# Fitting an antibody to a Chlorobium RelE/ParE toxin

An arginine on a β-strand stands out at this site, which also spans two helices of a type II toxin-antitoxin RelE/ParE family toxin from Chlorobium. Every structure and binding outcome here comes from computation rather than experiment.

Target: MKYRIVSLAAEDLAGAVNYYEAQRAGLGSDFLDEFEASLDRICQCPDAWREVSHNHRRHLFRRFPYAVLYYNDGNEIIVSGVMNLRMDPEKQRQRIERM

Starting antibody Fv: VH: QVQLVQSGAEVKKPGSSVKVSCKASGGDFSIYKYGWVRQAPGQGLEWVGSVFPLLNYTNYARKFQGRVTITADKSSNIAYMELTSLRFEDTAVYYCARALLEISSGGYYQYYAALDVWGQGTTVTVSS VL: QSALTQPPSASGSPGQSVTISCTGTYNNIGRRNSVSWYQQHAGKVPKLMIFEVSERPSGVPDRFSGSKSGNTASLTVSGLQAEDEADYYCSSGSVFKGTYVFGGGTKLTVL

Computed backbone of the complex, before any changes:
């Protein structure tokens, strides 16, 4: 299954990588490993992960309080966000509603 | 019509440093990933390191960790690779290359690892 | 020691098919789709021939094909022509981390 990433999701990823690398050398790399692993699992089984709204789903990271937000547009997986799960629950809900 | 144009050949003494530039023309510099690959005379391709300007993230081959610094200047669209404490075995052609990125309408990106655009190479000779 | 093992040479006559192998590990070949092949003529820069195991960039002839089985990727050149004489390198890389490993290269000779 092919995927594409919206520019906002690429910005989310950049923010998270820089944040964790600033906390400890190498954590940004670990975050990218998790992101790549999440994409692989989403593309293998697009419908296996938790639905957060109609046709929109999330895939949780194992080591970081983050999730990949995505949907299937019929031809490919669209990664719409890389969301921090520790942010204000109202902001999380707003982000999901914008999907 | 994307081109990567590298700085000219350099002759250096052991123990010195070299800084190679790679200017990208066309397109948005920051959204692409750039890799540095070298080739010693008669030898194969060897990855040195990469920079991803969008992520503000660099990664280096373990062999070069501590001697290499890779940077990107978004304002000038130039990537740089600096290698310090040069040795005779660092004599090689140094390539910069840009990873394949497919952009669809609406700002959708498909990233690949594959290096599809290569600079002309910069010959670095380390001799006494 | 290259992280990916290729035969140092391969040969074939015009019109024949030649397959070049690239053997790695589960982590760098078996579980990944980010396997690429590069062609390099003497004195020239490398050219991307295959990406994502089996995809061809625009302008690459369809007589170049790629595949993978287990931890071994393969490049097949069918209908061999004189201009195919070059060095061929496989690689595996990460999409976002920007890490790469290359095979040691295979010199393809057209007899």
């Amino acid at each position: 299954m092919k995927y594409r990433i919206v520019s906002l999701a690429a910005e989310d990823l950049a923010g998270a990588v820089n944040y964790y690398e600033a906390q400890r050398a190498g954590l940004g790399s670990d975050f990218l490993d998790e992101f790549e692993a999440s994409l692989d699992r989403i593309c293998q089984c697009p419908d296996a992960w938790r639905e957060v709204s109609h046709n929109h789903r999330r895939h949780l990271f194992r080591r970081f309080p983050y999730a990949v937000l995505y949907y299937n547009d019929g031809n490919e997986i669209i990664v719409s966000g890389v969301m921090n799960l520790r942010m204000d629950p109202e902001k999380q809900r707003q982000r999901i509603e914008r999907m | 019509q994307v081109q990567l144009v590298q700085s000219g050949a350099e002759v250096k003494k052991p123990g010195s440093s070299v800084k190679v530039s790679c200017k990208a023309s066309g397109g948005d510099f920051s959204i692409y990933k750039y890799g540095w690959v070298r080739q010693a005379p008669g030898q194969g391709l060897e990855w040195v390191g990469s920079v991803f300007p969008l992520l503000n993230y660099t990664n280096y081959a373990r062999k070069f960790q501590g001697r290499v610094t890779i940077t990107a200047d978004k304002s000038s669209n130039i990537a740089y690779m600096e290698l310090t404490s040069l040795r005779f075995e660092d004599t090689a052609v140094y390539y910069c290359a840009r990873a394949l990125l497919e952009i669809s309408s609406g700002g959708y990106y498909q990233y690949y690892a594959a290096l599809d655009v290569w600079g002309q190479g910069t010959t670095v000779t380390v001799s006494s | 020691q290259s992280a990916l093992t290729q035969p140092p040479s391969a040969s074939g006559s015009p019109g024949q098919s030649v397959t070049i192998s690239c053997t790695g590990t589960y982590n760098n070949i078996g579980r990944r789709n980010s396997v690429s092949w590069y062609q390099q003529h003497a004195g020239k820069v490398p050219k991307l021939m295959i990406f994502e195991v089996s995809e061809r960039p625009s302008g690459v002839p369809d007589r170049f094909s790629g595949s993978k089985s287990g931890n071994t990727a393969s490049l097949t050149v069918s209908g061999l022509q004189a201009e195919d004489e070059a060095d061929y390198y496989c690689s595996s890389g990460s999409v976002f981390k920007g890490t790469y490993v290359f095979g040691g290269g295979t010199k393809l000779t057209v007899l």

Binder residues are marked VH or VL, and unmarked residues belong to the target. Numbering is sequential along each chain. Each trial is compared with the working design, the best so far, and only improvements carry forward.

## VL Phe96→Ser

Problem: In CDR-L3, VL Phe96 nestles against Ile5, Leu13, Phe35 and Glu36. How would serine change engagement?

Solution: It greatly weakens predicted engagement. No reliable pose emerges, probably because serine cannot fill this hydrophobic patch.

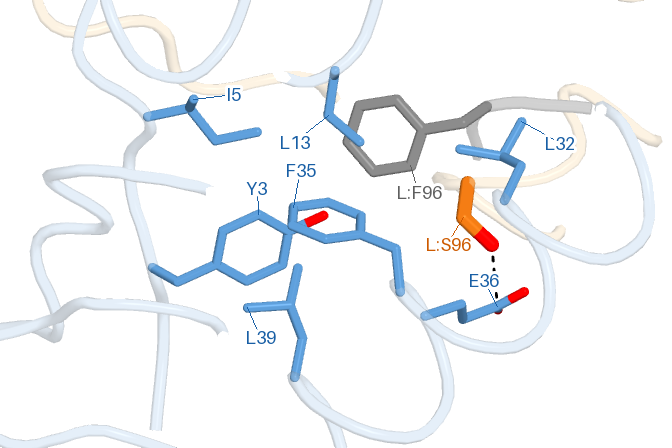
VL Phe96→Ser by Ile5, Leu13 and Phe35, with the old side chain gray, the new orange and the target blue. These views use one predicted model apiece and draw its polar contacts as dashes; the discussion ignores those that don't recur across predictions.

## VH Gly107→Asn

Problem: In CDR-H3, VH Gly107 shares a backbone hydrogen bond with Ser7. In which direction does asparagine push binding?

Solution: Predicted binding stays about level. That bond survives, needing no side chain, though VL Lys97 loses its bond to Glu36.

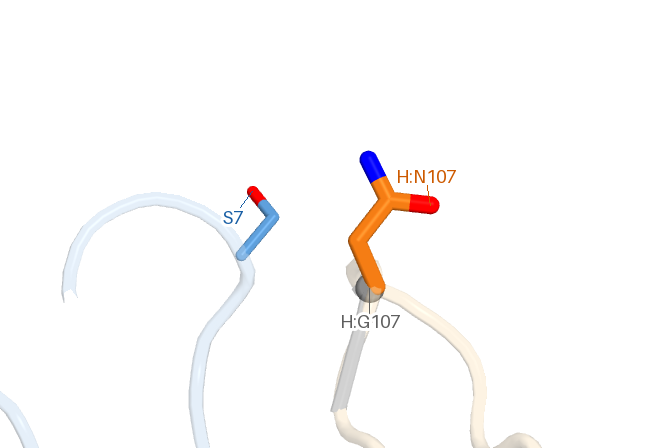
VH Gly107→Asn beside Ser7.

## VH Ser104→Gln

Problem: VH Ser104 in CDR-H3 grazes Arg4. Would a glutamine variant lose grip?

Solution: No, its modelled grip is similar. Glutamine lies against Arg4 and hydrogen-bonds to it, without evident benefit.

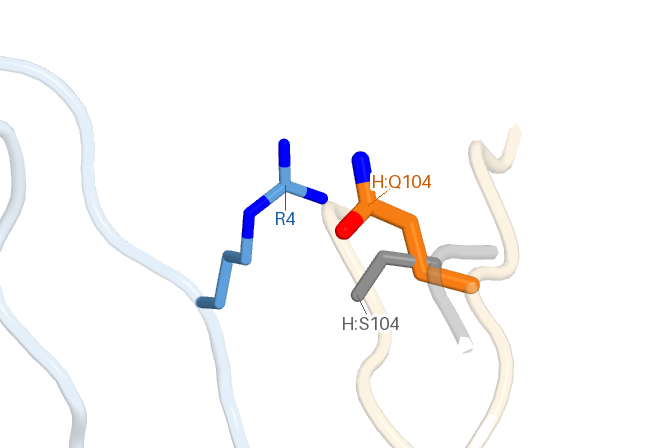
VH Ser104→Gln beside Arg4.

## VH Leu54→Tyr

Problem: VH Leu54 in CDR-H2 brushes Ala10 and Ala14. After a swap to tyrosine, does binding go down?

Solution: Yes, predicted binding falls. Tyrosine presses on Ala10, and its ring may be too bulky beside this helix.

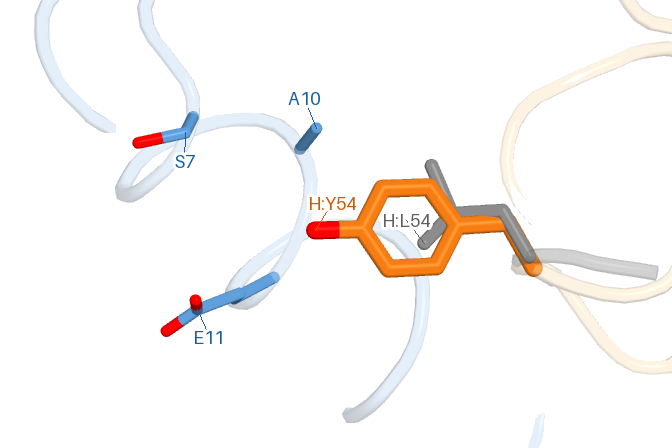
VH Leu54→Tyr near Ser7, Ala10 and Glu11.

## VH Tyr109→Ile

Problem: VH Tyr109 in CDR-H3 pairs backbones with Ile5 and rests on Ser7. Would one anticipate weaker binding with isoleucine?

Solution: Yes, weaker binding is predicted. The pairing holds, but this residue and VH Gly107 lose their Ser7 contacts, and CDR-H2 loses contacts too. Branching near the backbone may shift the loop.

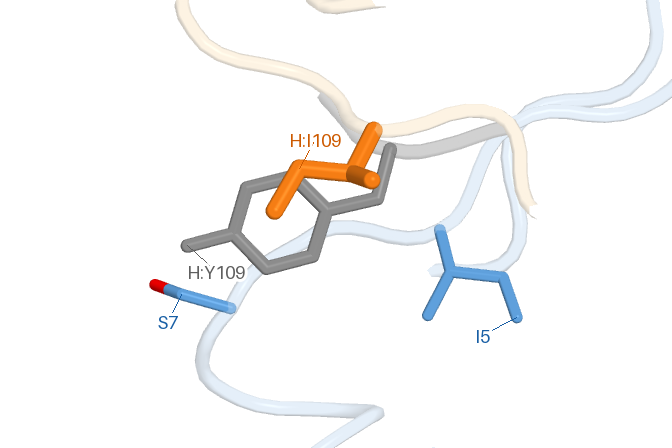
VH Tyr109→Ile beside Ile5 and Ser7.

## VL Ser94→Phe

Problem: VL Ser94 in CDR-L3 just reaches Glu36. How would phenylalanine change engagement?

Solution: Computed engagement hardly changes. The ring leans on Glu36, a gain perhaps offset as VL Lys97 loses its Glu36 bond and VH Tyr109 leaves Ser7.

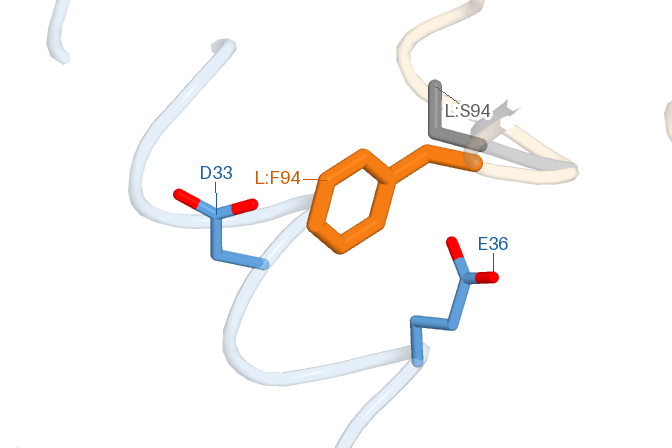
VL Ser94→Phe near Asp33 and Glu36.

## VH Tyr108→Glu and VH Gln110→Arg

Problem: In CDR-H3, VH Tyr108 touches Arg4, Val6 and Ile78 and hydrogen-bonds to Tyr71, while VH Gln110 bonds to Tyr3's backbone. In which direction do glutamate and arginine, respectively, push binding?

Solution: Upward, in the prediction, and both join the working design. VH Glu108 forms a salt bridge with Arg4, and VH Arg110 with Glu76. These pairings plausibly outweigh the lost hydrogen bonds and the new arginine's closeness to Arg4, though neither swap can be credited alone.

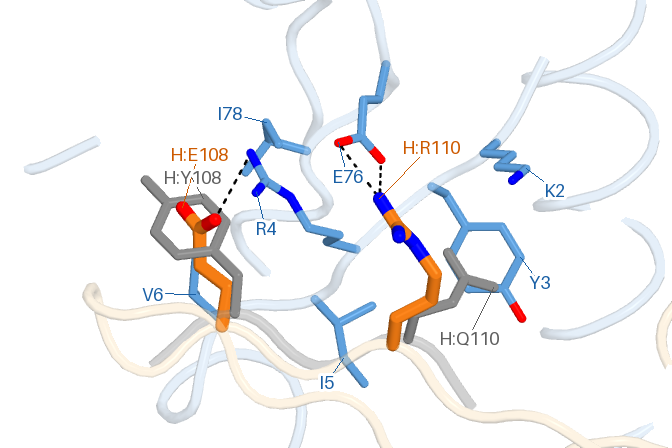
VH Tyr108→Glu and VH Gln110→Arg around Arg4, Val6 and Glu76.

## VL Phe96→Glu

Problem: VL Phe96 now touches Tyr3 as well as its earlier partners. Would a glutamate variant lose grip?

Solution: Yes, its predicted grip loosens sharply, and its placement is uncertain. A negative charge probably suits neither the hydrophobic patch nor neighbouring Glu36.

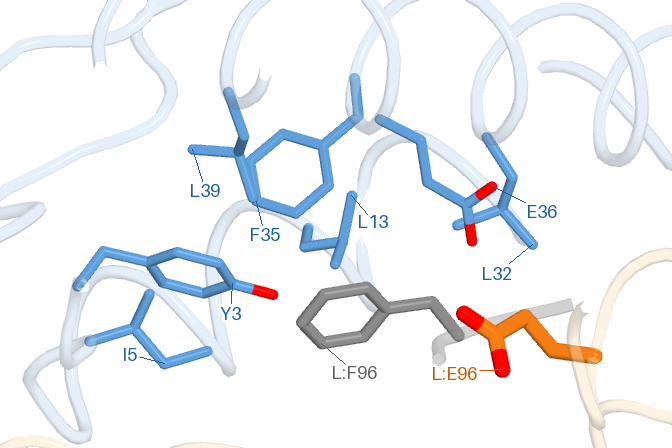
VL Phe96→Glu laid onto the earlier pose, near Phe35 and Glu36.

## VL Phe96→His

Problem: If histidine replaces VL Phe96 against those same partners, does binding go down?

Solution: Yes, modelled binding drops. Histidine hydrogen-bonds to Tyr3 and retains Phe35 and Glu36, but loses Ile5 and Leu13. A smaller, polar ring seems only a partial substitute.

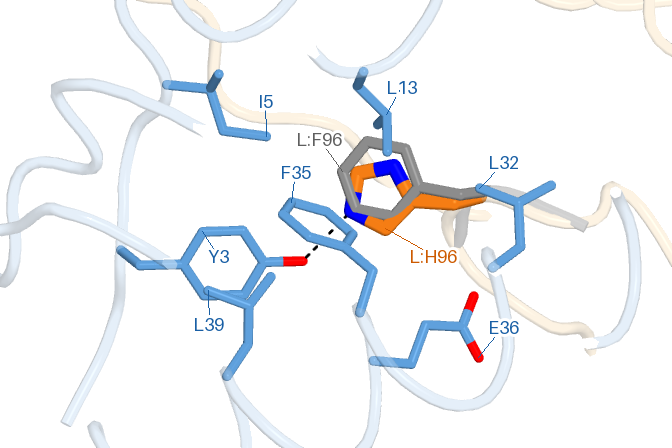
VL Phe96→His among Tyr3, Ile5, Leu13 and Phe35.

## VL Arg31→Tyr

Problem: VL Arg31 in CDR-L1 forms a salt bridge with Asp40. Would one anticipate weaker binding with tyrosine?

Solution: No, comparable binding is expected. A hydrogen bond to Asp40 replaces the bridge, suggesting the charge is dispensable.

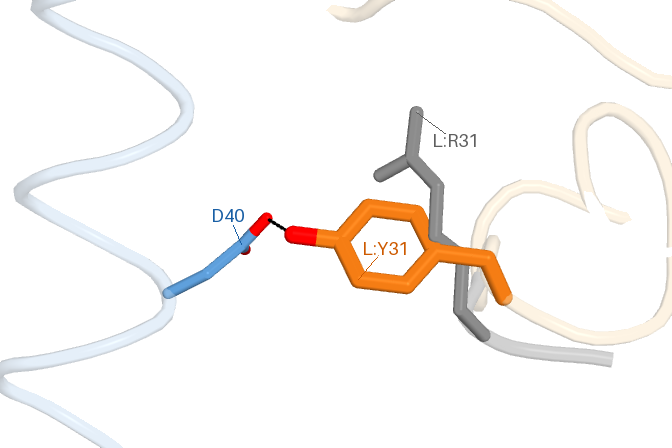
VL Arg31→Tyr beside Asp40.

## VH Tyr57→Lys and VH Tyr109→Pro

Problem: VH Tyr57 in CDR-H2 hydrogen-bonds to Ser29 and touches Leu32, while VH Tyr109 meets Ile5, Ser7 and Ala10. How would lysine and proline, respectively, change engagement?

Solution: They severely weaken predicted engagement. Lysine keeps its predecessor's contacts, but proline loses Ser7 and Ala10, and VH Arg110's bridge to Glu76 breaks. Proline may distort CDR-H3, although either swap could be responsible.

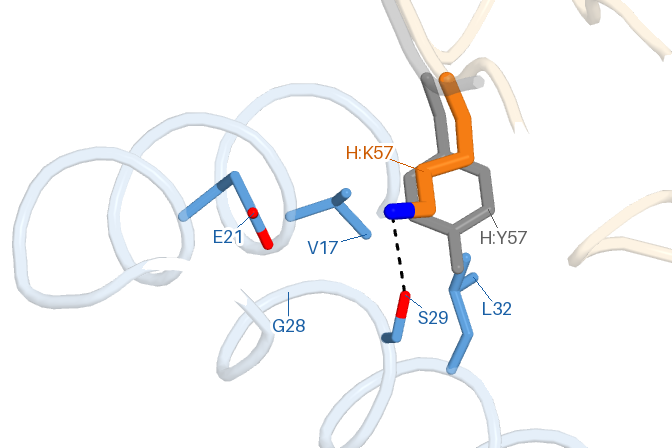
VH Tyr57→Lys near Ser29 and Leu32.

## VL Arg31→Val

Problem: VL Arg31 still pairs with Asp40. In which direction does valine push binding?

Solution: Nowhere much, as predicted binding stays put. Valine makes no lasting contact, so the bridge apparently contributes little.

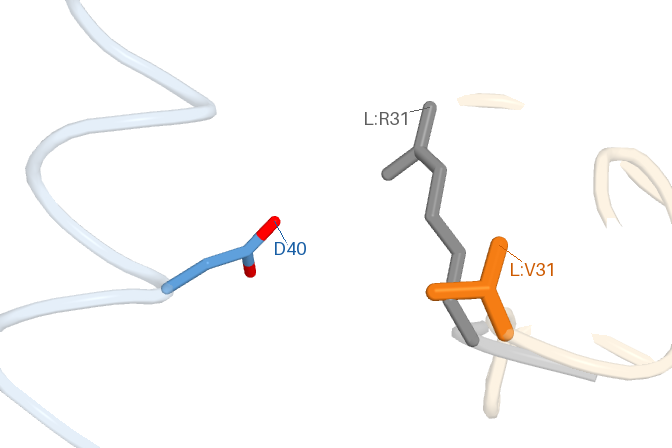
VL Arg31→Val with Asp40.

## VH Leu55→Lys

Problem: VH Leu55 in CDR-H2 sits against Leu13, Ala14 and Leu32. Would a lysine variant lose grip?

Solution: Yes, its computed grip loosens greatly. Lysine keeps only Ala14, and VH Tyr57 leaves Ser29. The nonpolar surface between the helices probably disfavors a charge.

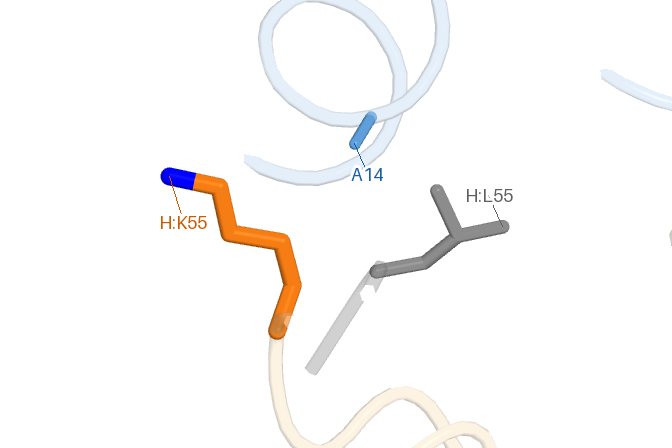
VH Leu55→Lys beside Ala14, with the old binder laid onto the new pose.

## VH Glu102→Asp

Problem: VH Glu102 in CDR-H3 has no persistent target contact. After a swap to aspartate, does binding go down?

Solution: No, predicted binding rises, and the swap is kept. Aspartate takes over the Arg4 salt bridge from VH Glu108, while VH Ser104 settles against Arg4. The shorter side chain may position the same charge better.

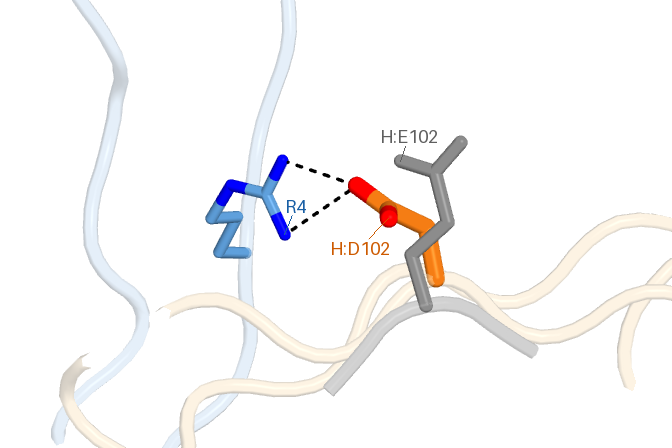
VH Glu102→Asp beside Arg4.

## VH Leu54→Ala and VH Ile103→Leu

Problem: VH Leu54 skims Ala10 and Ala14, and VH Ile103 in CDR-H3 grazes Arg4. Would one anticipate weaker binding with alanine and leucine, respectively?

Solution: Yes, weaker binding is expected. Alanine brushes only Ala14, leucine still grazes Arg4, and VH Tyr109 leaves Ala10. Reduced coverage of Ala10 may matter, but the swaps' effects cannot be separated.

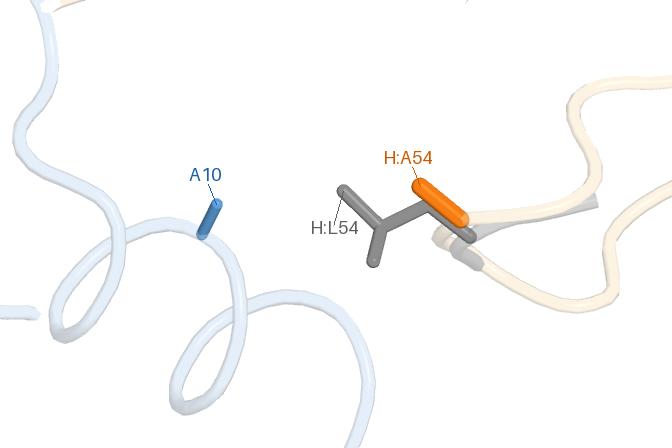
VH Leu54→Ala near Ala10.

## VH Tyr57→Trp

Problem: VH Tyr57 now lies on Val17, Ser29 and Leu32, hydrogen-bonding to Ser29. How would tryptophan change engagement?

Solution: It strengthens modelled engagement and enters the working design. The larger ring keeps those neighbours and adds Glu21 and Gly28. Broader packing across both helices likely outweighs the lost hydrogen bond.

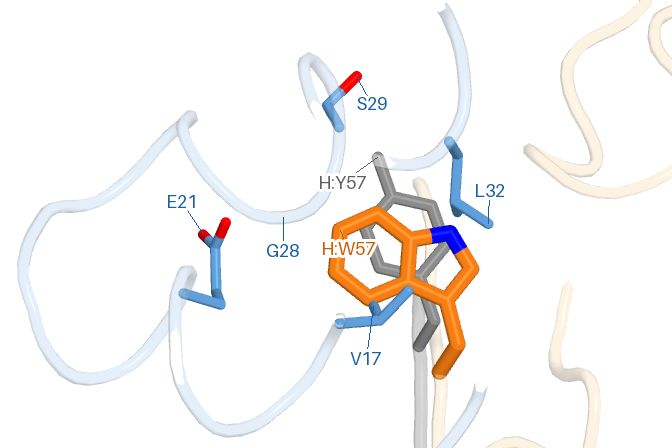
VH Tyr57→Trp among Val17, Glu21, Gly28, Ser29 and Leu32.

## VH Leu55→Gln and VL Phe96→Tyr

Problem: VH Leu55 touches Leu13 and Ala14, its backbone bonding to Asn18, while VL Phe96's patch now includes Leu39. In which direction do glutamine and tyrosine, respectively, push binding?

Solution: Steeply downward, in the prediction. Glutamine bonds to Asn18 but loses Leu13, and tyrosine trades Tyr3 and Leu39 for Leu32. Added polarity at either hydrophobic position could explain the drop.

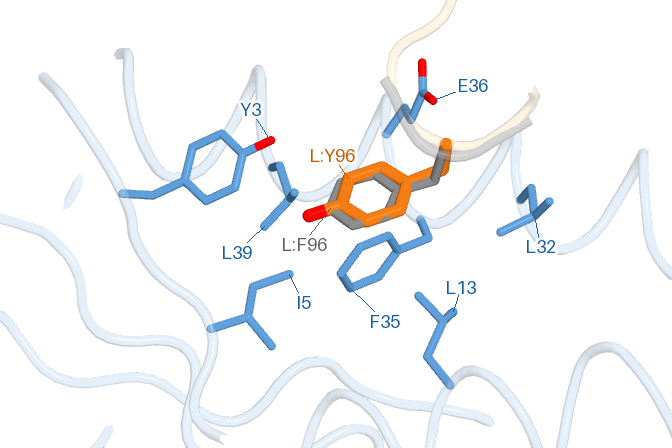
VL Phe96→Tyr among Tyr3, Leu32, Phe35 and Leu39.

## VH Leu55→Phe and VH Glu108→Gln

Problem: VH Leu55 meets Leu13, Ala14 and Asn18, while VH Glu108 touches Arg4 and Ile78. Would a variant with phenylalanine and glutamine, respectively, lose grip?

Solution: Yes, its predicted grip is far looser. Those partners remain, but VH Gln108 lacks the earlier backbone bond to Arg4, and neighbouring packing on Ala10 and Ile5 is lost. Extra bulk or lost charge may contribute, though the contacts hardly explain so large a fall.

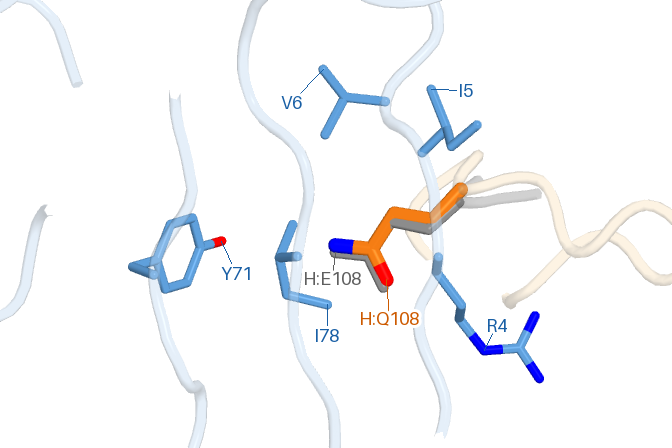
VH Glu108→Gln near Arg4 and Ile78.

## What this target wants

The best design carries VH Tyr57→Trp, VH Glu102→Asp, VH Tyr108→Glu and VH Gln110→Arg. It has a confidently modelled interface and is predicted to bind far better than the start.

Final design: VH: QVQLVQSGAEVKKPGSSVKVSCKASGGDFSIYKYGWVRQAPGQGLEWVGSVFPLLNWTNYARKFQGRVTITADKSSNIAYMELTSLRFEDTAVYYCARALLDISSGGEYRYYAALDVWGQGTTVTVSS VL: QSALTQPPSASGSPGQSVTISCTGTYNNIGRRNSVSWYQQHAGKVPKLMIFEVSERPSGVPDRFSGSKSGNTASLTVSGLQAEDEADYYCSSGSVFKGTYVFGGGTKLTVL

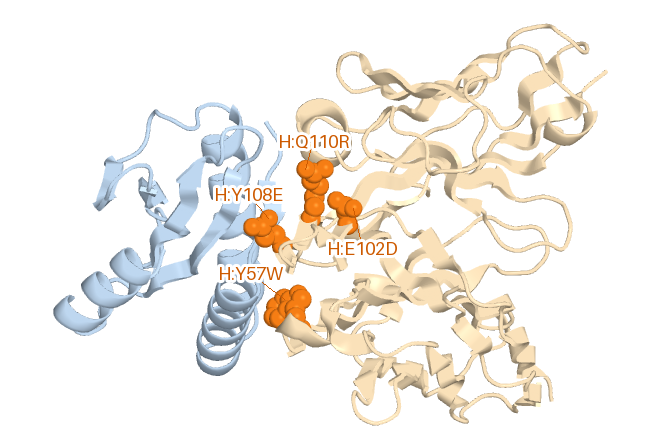
The final complex, with the target pale blue, the binder pale orange and changed side chains as orange spheres.

The predictions favor three hydrophobic anchors: VL Phe96 between strand and helices, VH Leu55 against Leu13 and Ala14, and the broad ring of VH Trp57 across both helices. Along the strand, they favor VH Tyr109 paired with Ile5 and a short acid, VH Asp102, facing Arg4. VH Glu108 and VH Arg110 are supported as a pair, near Arg4 and Glu76.

They disfavor polar or charged replacements for VL Phe96, lysine at VH 55, tyrosine at VH 54 and isoleucine at VH 109. VL 31, VL 94, VH 104 and VH 107 tolerate the swaps tried, but extra contacts there bring no predicted gain.